The target is a helix-turn-helix protein from Clostridium.

Target sequence: MNNLIKQYREKAGLTQQEMAKQLKIAVSTYNMIENGKRGISLYNAKRISVLLKVSIDDLFFKKVVHK

Starting antibody Fv, numbered sequentially along each chain: VH: EVQLVQSGAEVKKPGSSVKVSCKASGYTFSSYIISWVRQAPGQGLEWMGEIYSFVDLTYYAQKFQGRVTITADESTSTAYMELSSLRSEDTAVYYCARLDSGPSYGADYWGQGTLVTVSS VL: NFMLTQPHSVSESPGKTVTISCTRSSGSIGRGGVQWYQQRPGSAPTTVIYRNSNRPSGVPDRFSGSIDSSSNSASLTISGLKTEDEADYYCQSWDFIKHVAVFGGGTKLTVL

Predicted structure:
């Protein structure tokens, strides 16, 4: 369930609303996906990868870097 | 070996359209973004748009919105860029480039370029 | 969209070090990731730096990329200059809100 979508979204300067708009999903649905509270299809995982220009491996399979 | 081979040079009249092809080989075509970049003589690089056909994503630079169509044919591993309503300032070398959706995010392979000349 | 501004030309002697700047007009540099492309005359561009500071396989380690938040700029640094480094260099970053790639105007590097 852990992912780095938030970190890369913030680096890109995008809001959750902007991500949700580009994915054509509700902001509440996007929020749950980003926070690991809802599963994501491979199709939508690849769309996030393209939008952020970040690999699936970096988004979903890398360790979280703590501050 | 990854290759992107583009169609040959074209001479077009103003008001017509051009369709440039970019045939990919040496990799799984659908796994990568194909971007289109042009370069007018003596000028810099200008991004036109891109396609990731596996997930039905196509994006265009606002300058070209309504004139450019980017498509892909996965069965032939070929991307296409069509530019309509041509004018003299569209004279340029048109490049396709592969973007890795993995770690590199730069264009890791480029086509050889296609010169499109628009003259009356 | 934001703009990326590069010097029109830079020059330096073989063996020396040159730095090419890329200044972003609005929004933070590096948020879109900064790529650097090399284009020799008559050739297609090639990538020498991606995501601010990373080198693709096959690019010599004398090419390096960096970000300076205080000047809102990226830099491509080429040490140990060789005559083969003479080329045009372009920076590029993403505007993720509009989903567009923005290129700098290019810098002609001359190796004297």
């Amino acid at each position: 369930m852990n992912n780095l979508i938030k970190q890369y979204r913030e680096k890109a300067g995008l809001t959750q609303q902007e991500m949700a708009k580009q994915l054509k999903i509700a902001v509440s649905t996007y929020n749950m996906i980003e926070n690991g509270k809802r599963g994501i299809s491979l199709y939508n995982a690849k769309r996030i990868s393209v939008l952020l220009k970040v690999s699936i491996d970096d988004l979903f399979f890398k360790k979280v870097v703590h501050k | 070996e990854v290759q992107l081979v583009q169609s040959g040079a074209e001479v077009k009249k103003p008001g017509s359209s051009v369709k440039v092809s970019c045939k990919a080989s040496g990799y799984t075509f659908s796994s990568y973004i194909i971007s289109w970049v042009r370069q007018a003589p003596g000028q810099g690089l200008e991004w036109m748009g891109e396609i990731y056909s596996f997930v039905d994503l196509t994006y265009y630079a606002q300058k070209f919105q309504g004139r450019v169509t980017i498509t892909a044919d996965e069965s032939t591993s070929t991307a296409y860029m069509e530019l309509s309503s041509l004018r003299s300032e569209d004279t340029a070398v048109y490049y396709c480039a592969r973007l890795d959706s993995g770690p590199s995010y730069g264009a890791d392979y480029w086509g050889q370029g296609t010169l499109v000349t628009v003259s009356s | 969209n934001f703009m990326l501004t590069q010097p029109h030309s830079v020059s330096e002697s073989p063996g020396k070090t040159v730095t090419i700047s890329c200044t972003r007009s609005s929004g933070s540099i590096g948020r879109g990731g900064v790529q650097w492309y090399q284009q020799r005359p008559g050739s297609a561009p090639t990538t020498v730096i991606y995501r601010n500071s990373n080198r693709p396989s096959g690019v010599p380690d004398r090419f390096s990329g960096s970000i300076d938040s205080s000047s809102n700029s990226a830099s491509l640094t080429i040490s140990g200059l060789k005559t083969e480094d003479e080329a045009d260099y372009y920076c590029q970053s993403w505007d993720f809100i509009k989903h567009v790639a923005v290129f700098g105007g290019g810098t002609k590097l001359t190796v004297l």

All structures and binding changes here come from computation, and none has been measured.

The first mutant is L:G33F (H: and L: mark the binder's heavy and light chains, and target residues have no prefix). The glycine, in CDR-L1, makes no lasting contact with the target. Introducing L:G33F increases the predicted affinity, so this becomes the template, the design on which further mutants are built. The new ring rests against V54, and H:Y105 picks up V50, while L:H99 gains contact with Q22 and loses its hydrogen bond to K53. The likely benefit is that a hydrophobic side chain now covers surface that glycine leaves bare.

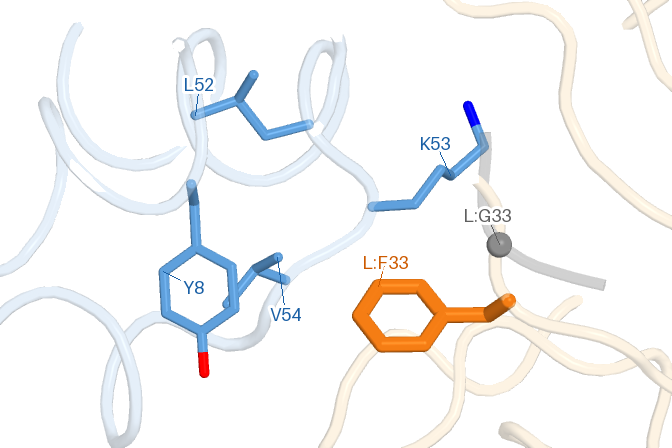
L:G33F near Y8, L52, K53 and V54, with the old side chain in gray, the new one in orange and target residues in blue. Here and below, any dashes link polar atoms that lie close in one sampled model; some don't hold up in repeat predictions, and the text doesn't count them.

Next is H:G102D in CDR-H3, where the glycine only grazes S55. Given this substitution, the mutant is expected to fall short of the template, and it is set aside. The aspartate cannot be placed reliably, so there are no contacts to explain the result. Possibly the loop, in its present sequence, has trouble accommodating the charge or the loss of flexibility.

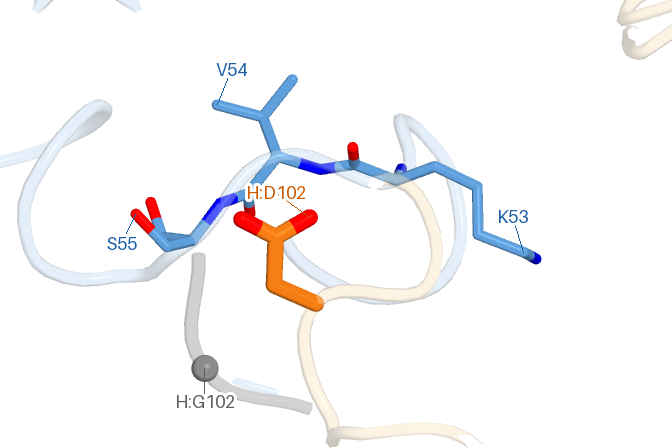
H:G102D laid onto the template's pose, with K53, V54 and S55.

L:F33L swaps the ring lying against V54 for a smaller aliphatic side chain. Think of it as neutral for predicted binding, with phenylalanine staying in the template. Leucine only brushes L52 and K53, and other contacts shift: H:Y52 reaches K46, and L:R31 leaves A12 and hydrogen-bonds to the backbone of E10. These shifts may compensate, or the position may simply need some hydrophobic bulk, aromatic or otherwise.

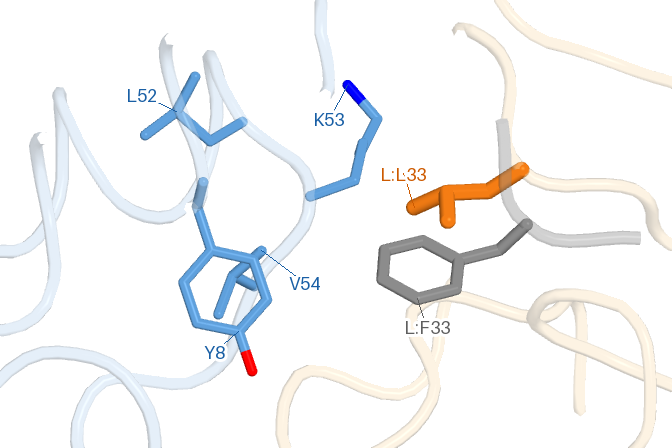
L:F33L with Y8, L52, K53 and V54.

H:Y59F removes the hydroxyl from a CDR-H2 tyrosine that hydrogen-bonds to Q22 and leans on L51. In the modelled complex this is an affinity-neutral change, and it is not kept. The ring still meets L51, while the bond to Q22 goes, as does the contact between H:F54 and K46. That hydrogen bond is probably worth little, as is common when water can satisfy both partners.

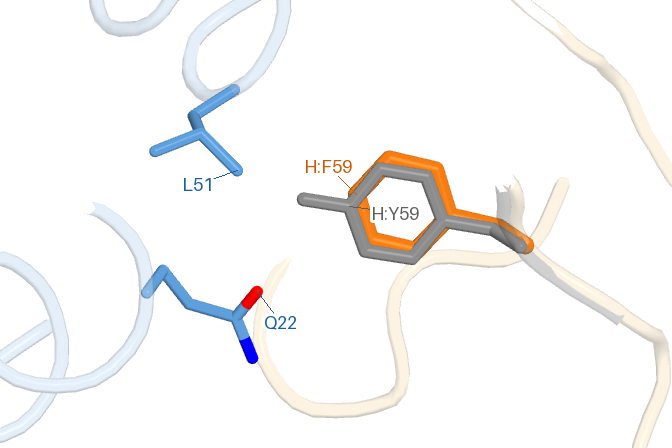
H:Y59F beside Q22 and L51.

L:W94Y changes the CDR-L3 tryptophan that lies against K53. Putting tyrosine here lowers the predicted affinity, so tryptophan stays. Tyrosine still touches K53, and hydrogen bonds appear from H:Y52 to K53 and from H:S101 to K46. However, H:I33 loses V50, and H:Y105 loses its packing against S49 and V50. My reading is that the larger indole covers the lysine's aliphatic stem better and supports the packing nearby, which the added polar contacts do not make up for.

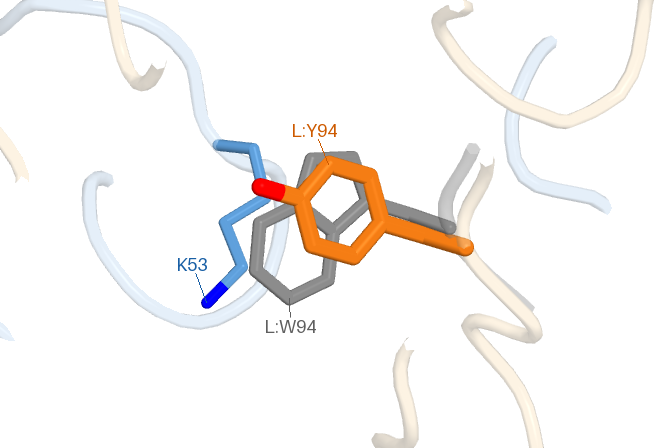
L:W94Y next to K53.

The next mutant pairs H:P103R with L:H99R. The CDR-H3 proline is in marginal contact with S55, and the CDR-L3 histidine sits against Q22. With both substitutions, the mutant is expected to surpass the template, and it takes over that role. Each arginine touches the same target residue as its predecessor, and H:Y105 loses its packing against S49, so the contacts do not explain the gain. Replacing proline may relax the loop, but this comparison cannot separate the two substitutions.

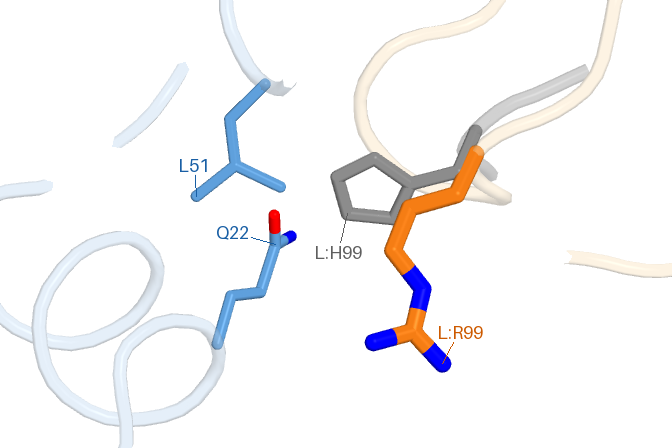
L:H99R with Q22 and L51.

H:Y105W enlarges a busy CDR-H3 residue. The tyrosine lies against V50, K53 and V54, and hydrogen-bonds to the S49 side chain and the backbone of S49 and V50. Count this one as neutral in the prediction, so tyrosine is retained. Tryptophan covers S49, V50, K53 and V54 without those hydrogen bonds. Either aromatic coverage is what matters most here, or the extra surface offsets the lost bonds.

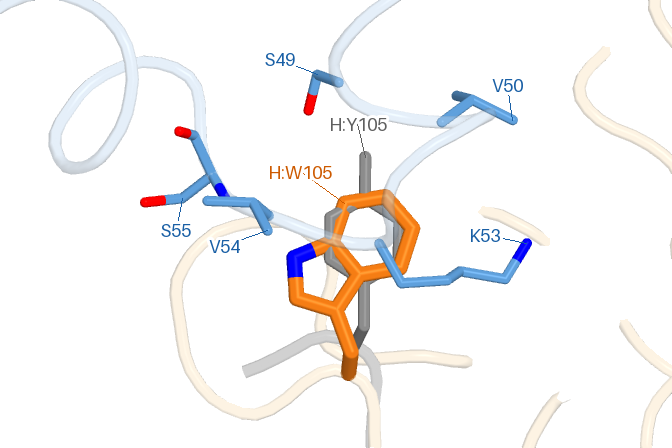
H:Y105W among S49, V50, K53, V54 and S55.

Now H:L57D, H:S101A, L:G30Y and L:F96H go in together. In the template, H:L57 rests on R47 and V50, H:S101 skims S49 and S55, and L:G30 just reaches K11. L:F96, in CDR-L3, nestles among A12, L14, L51, L52 and K53. For the computed complex the combination is affinity-neutral, and the template stands.

Histidine keeps most of the phenylalanine's neighbours and hydrogen-bonds to the backbone of L51, while L:Y30 gains packing and a backbone hydrogen bond with K11. CDR-H2 loosens, however: H:D57 hardly reaches V50, H:V55 loses its K46 contact and its bond to R47, and H:D56 lets go of Y43. Gains and losses may be cancelling, so none of these substitutions can be called neutral by itself.

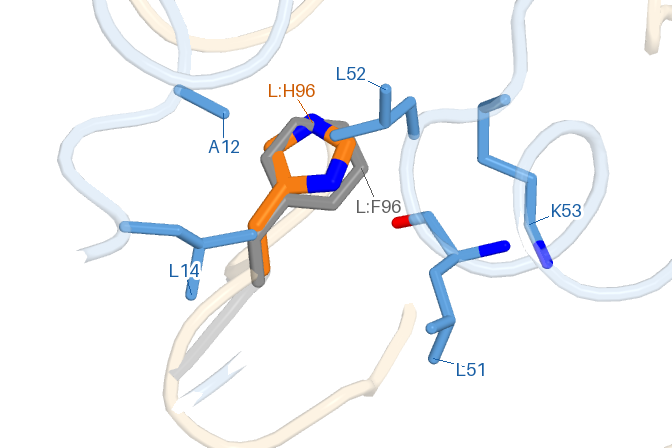
L:F96H with A12, L14, L51, L52 and K53.

Another set combines H:Y59A, H:Y105R, L:R31F and L:R99N. Beforehand, H:Y59 lightly touches V50 and L51, H:Y105 holds S49, V50, K53 and V54, L:R31 lies on K11 and A12, and L:R99 meets Q22. Introducing the set sharply decreases predicted affinity, and it is dropped.

Neither H:A59 nor H:R105 keeps a stable contact, and the salt bridge from H:E50 to K53 is lost. K53 also ends up close to H:R103, a like charge. L:F31 spreads over K11, A12 and G13, and L:N99 hydrogen-bonds to K53, but evidently that is not enough. I suspect the disrupted surroundings of K53, although no single substitution can be blamed.

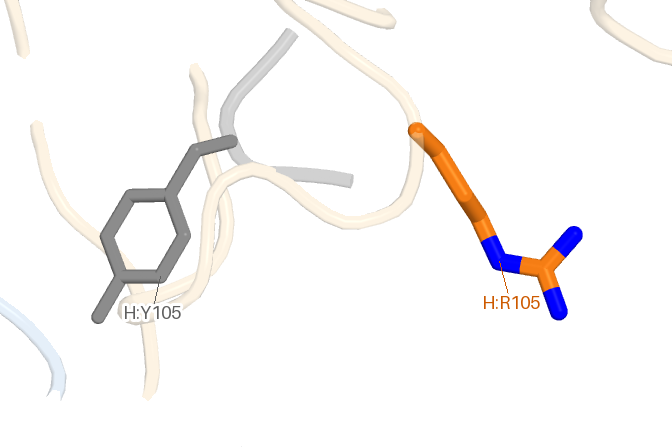
H:Y105R, with the template binder laid onto the mutant's pose.

H:V55F and L:F96L alter separate patches. The CDR-H2 valine contacts Y43, K46 and R47, with backbone hydrogen bonds to Y43 and R47, while the phenylalanine sits among A12, L14, L51, L52 and K53. This mutant is expected to equal the template and is not carried forward. H:F55 keeps the packing without the hydrogen bonds, and L:L96 no longer reaches L14 or L51. Among other shifts, H:F54 moves from K46 to Y43 and H:G102 bonds backbone to backbone with I56, which may help balance the losses.

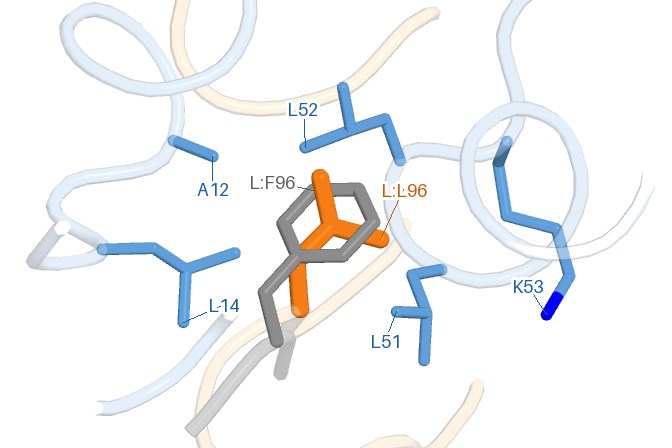
L:F96L with A12, L14, L51, L52 and K53.

H:G102D now comes up on the template containing H:R103 and L:R99. The glycine again only grazes S55. Think of it this time as a predicted upgrade, and the mutant becomes the template. The aspartate itself scarcely touches S55, and H:Y105 gains packing against S49 while losing V54 and its bonds to the target backbone. Nothing there clearly accounts for the improvement. Perhaps the neighbouring H:R103, in place of proline, balances the charge or allows a different loop shape. Whatever the cause, the same substitution has opposite predicted effects in the two backgrounds.

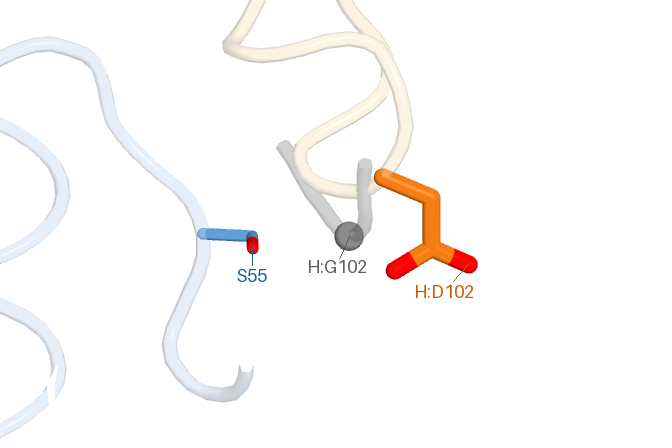
H:G102D beside S55.

L:R99H restores the original histidine where arginine rests against Q22. In the modelled complex the reversion is affinity-neutral, and arginine remains. Histidine makes only a glancing contact with L51. The Q22 contact therefore looks dispensable, which hints that H:P103R mattered more in the earlier pair, though the background has since changed.

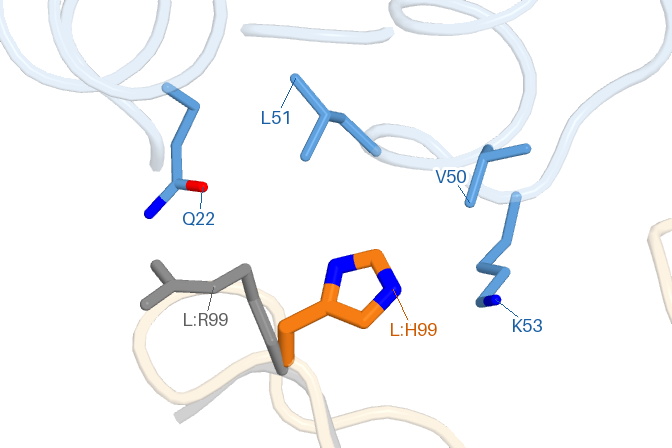
L:R99H with Q22, V50, L51 and K53.

The following mutant carries H:I33G, H:S104G, L:F33Y and L:N54K. H:I33 in CDR-H1 touches V50, H:S104 hydrogen-bonds to D58, L:F33 lies on V54, and L:N54 in CDR-L2 has no persistent contact. Introducing these substitutions raises the computed affinity, and all of them enter the template.

The new residues do little directly. H:G33 and L:K54 make no stable contact, H:G104 brushes K53, and L:Y33 skims Y8, K11 and K53. The added contacts are elsewhere: H:Y52 hydrogen-bonds to K53, H:F54 meets V50, and H:S101 settles against S55. Trimming side chains may let the heavy-chain loops sit closer, but the credit belongs to the whole set.

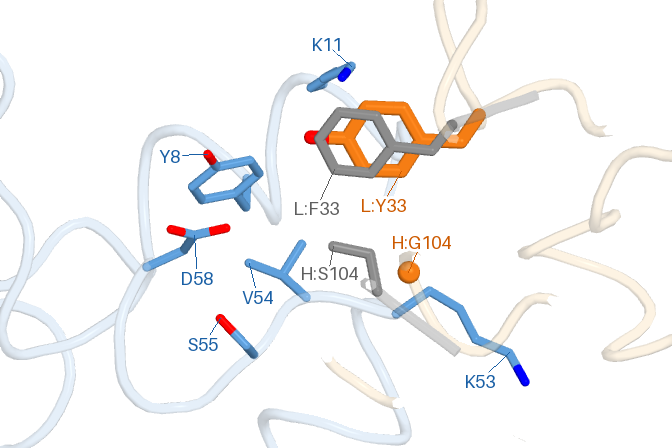
L:F33Y and H:S104G with Y8, K11, K53, V54, S55 and D58.

L:R99A cuts back an arginine that by now only just reaches Q22. The mutant is expected to match the template, which stays as it is. Alanine has no lasting contact with the target. Together with the histidine result, this suggests that neither length nor positive charge is needed here in these backgrounds.

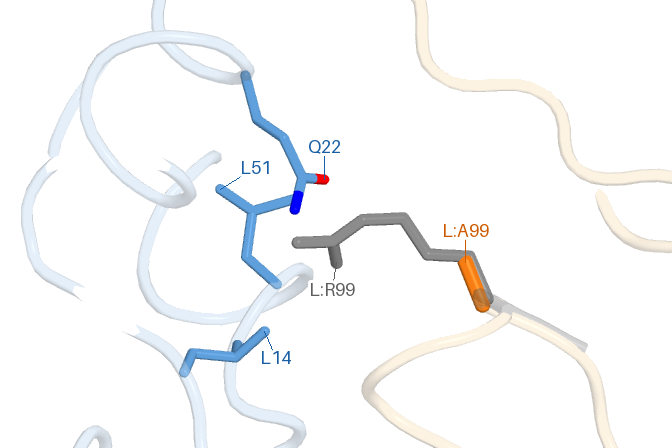
L:R99A near L14, Q22 and L51.

H:L57Q and L:F96E put polar side chains at two hydrophobic positions. The leucine lies against R47 and V50, and the phenylalanine against A12, L14, L52 and K53. Consider the pair a downgrade to predicted binding, and neither is kept. Glutamine retains only a faint contact with R47, and glutamate keeps A12 and L14 but loses L52 and K53. H:V55 also loses its backbone bond to R47, although L:R99 gains contact with L51.

Reduced hydrophobic coverage and the cost of desolvating a carboxylate beside A12 and L14 are plausible causes. Polarity alone is too simple an explanation, since aspartate and histidine at these positions were tolerated within an earlier set.

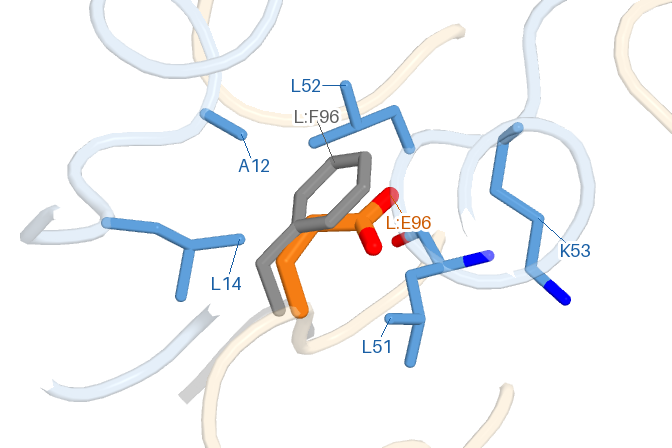
L:F96E with A12, L14, L51, L52 and K53.

Then come H:F54S, H:G104T, H:A107D and L:Y33G. H:F54 in CDR-H2 covers K46 and V50, H:G104 grazes K53, H:A107 in CDR-H3 has no stable contact, and L:Y33 lightly touches Y8, K11 and K53. For the modelled complex this is a strongly affinity-reducing change, and the template is unchanged.

H:S54 only brushes Y43, L:G33 and H:D107 have no lasting contact, and H:S101 loses S55, although H:T104 does press against K53. Removing both aromatic side chains is a likely contributor, consistent with the earlier preference for phenylalanine over glycine at L:33. The CDR-H3 substitutions could also distort that loop, and the effects cannot be separated.

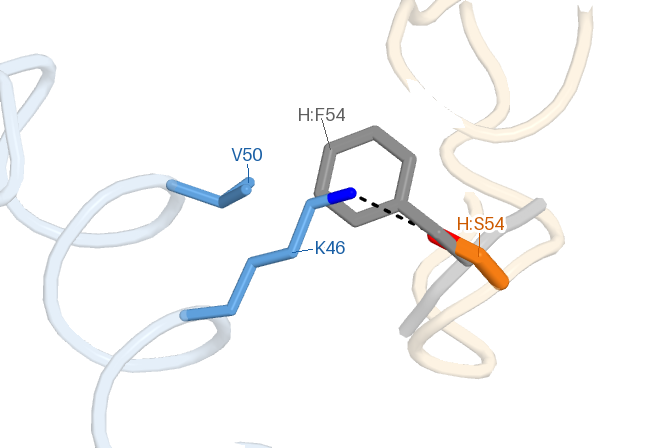
H:F54S beside K46 and V50.

The best design overall is thus the current template, which is predicted to bind far better than the start. It carries H:I33G, H:G102D, H:P103R, H:S104G, L:G33Y, L:N54K and L:H99R.

Final sequence: VH: EVQLVQSGAEVKKPGSSVKVSCKASGYTFSSYGISWVRQAPGQGLEWMGEIYSFVDLTYYAQKFQGRVTITADESTSTAYMELSSLRSEDTAVYYCARLDSDRGYGADYWGQGTLVTVSS VL: NFMLTQPHSVSESPGKTVTISCTRSSGSIGRGYVQWYQQRPGSAPTTVIYRNSKRPSGVPDRFSGSIDSSSNSASLTISGLKTEDEADYYCQSWDFIKRVAVFGGGTKLTVL

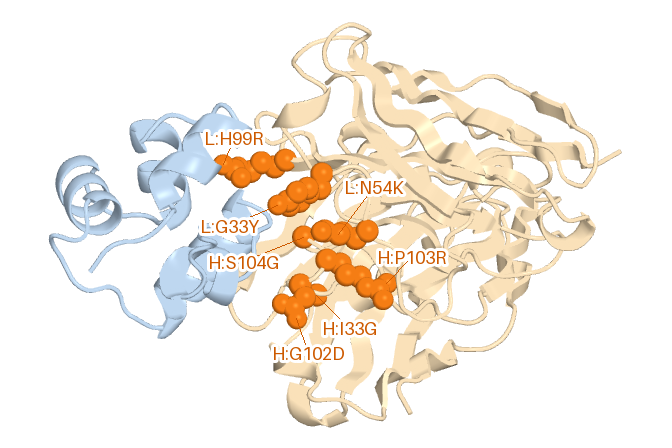
The whole final complex, with the target in pale blue, the binder in pale orange and side chains that differ from the start as orange spheres.

Against this target, the predictions favor a binder that surrounds the loop residue K53 and covers V50 on the adjoining helix. K53 receives a salt bridge from H:E50, a hydrogen bond from H:Y52, and aromatic packing from L:W94, L:F96 and H:Y105. Tryptophan is preferred to tyrosine at L:94, whereas either serves at H:105. V50 is covered by H:Y52, H:F54, H:L57 and H:Y105, so aromatic or aliphatic side chains suit that patch. Farther out, the H:V55 backbone bonds to Y43 and R47, H:D56 bonds to Y43, and L:R51 pairs with D58, though their individual worth is untested.

The predictions also favor some bulk at L:33 and an uncharged side chain at L:96 that can cover the patch around A12 and L52. Glycines at H:33 and H:104 are favored as part of a set, and aspartate at H:102 only in the background that includes H:R103. L:99 is permissive, and the H:Y59 hydroxyl appears optional. With the caveat that the evidence comes from combined substitutions, the things to avoid are arginine in place of the H:105 ring near K53, glutamate at L:96, and stripping the bulky side chains from H:54 and L:33.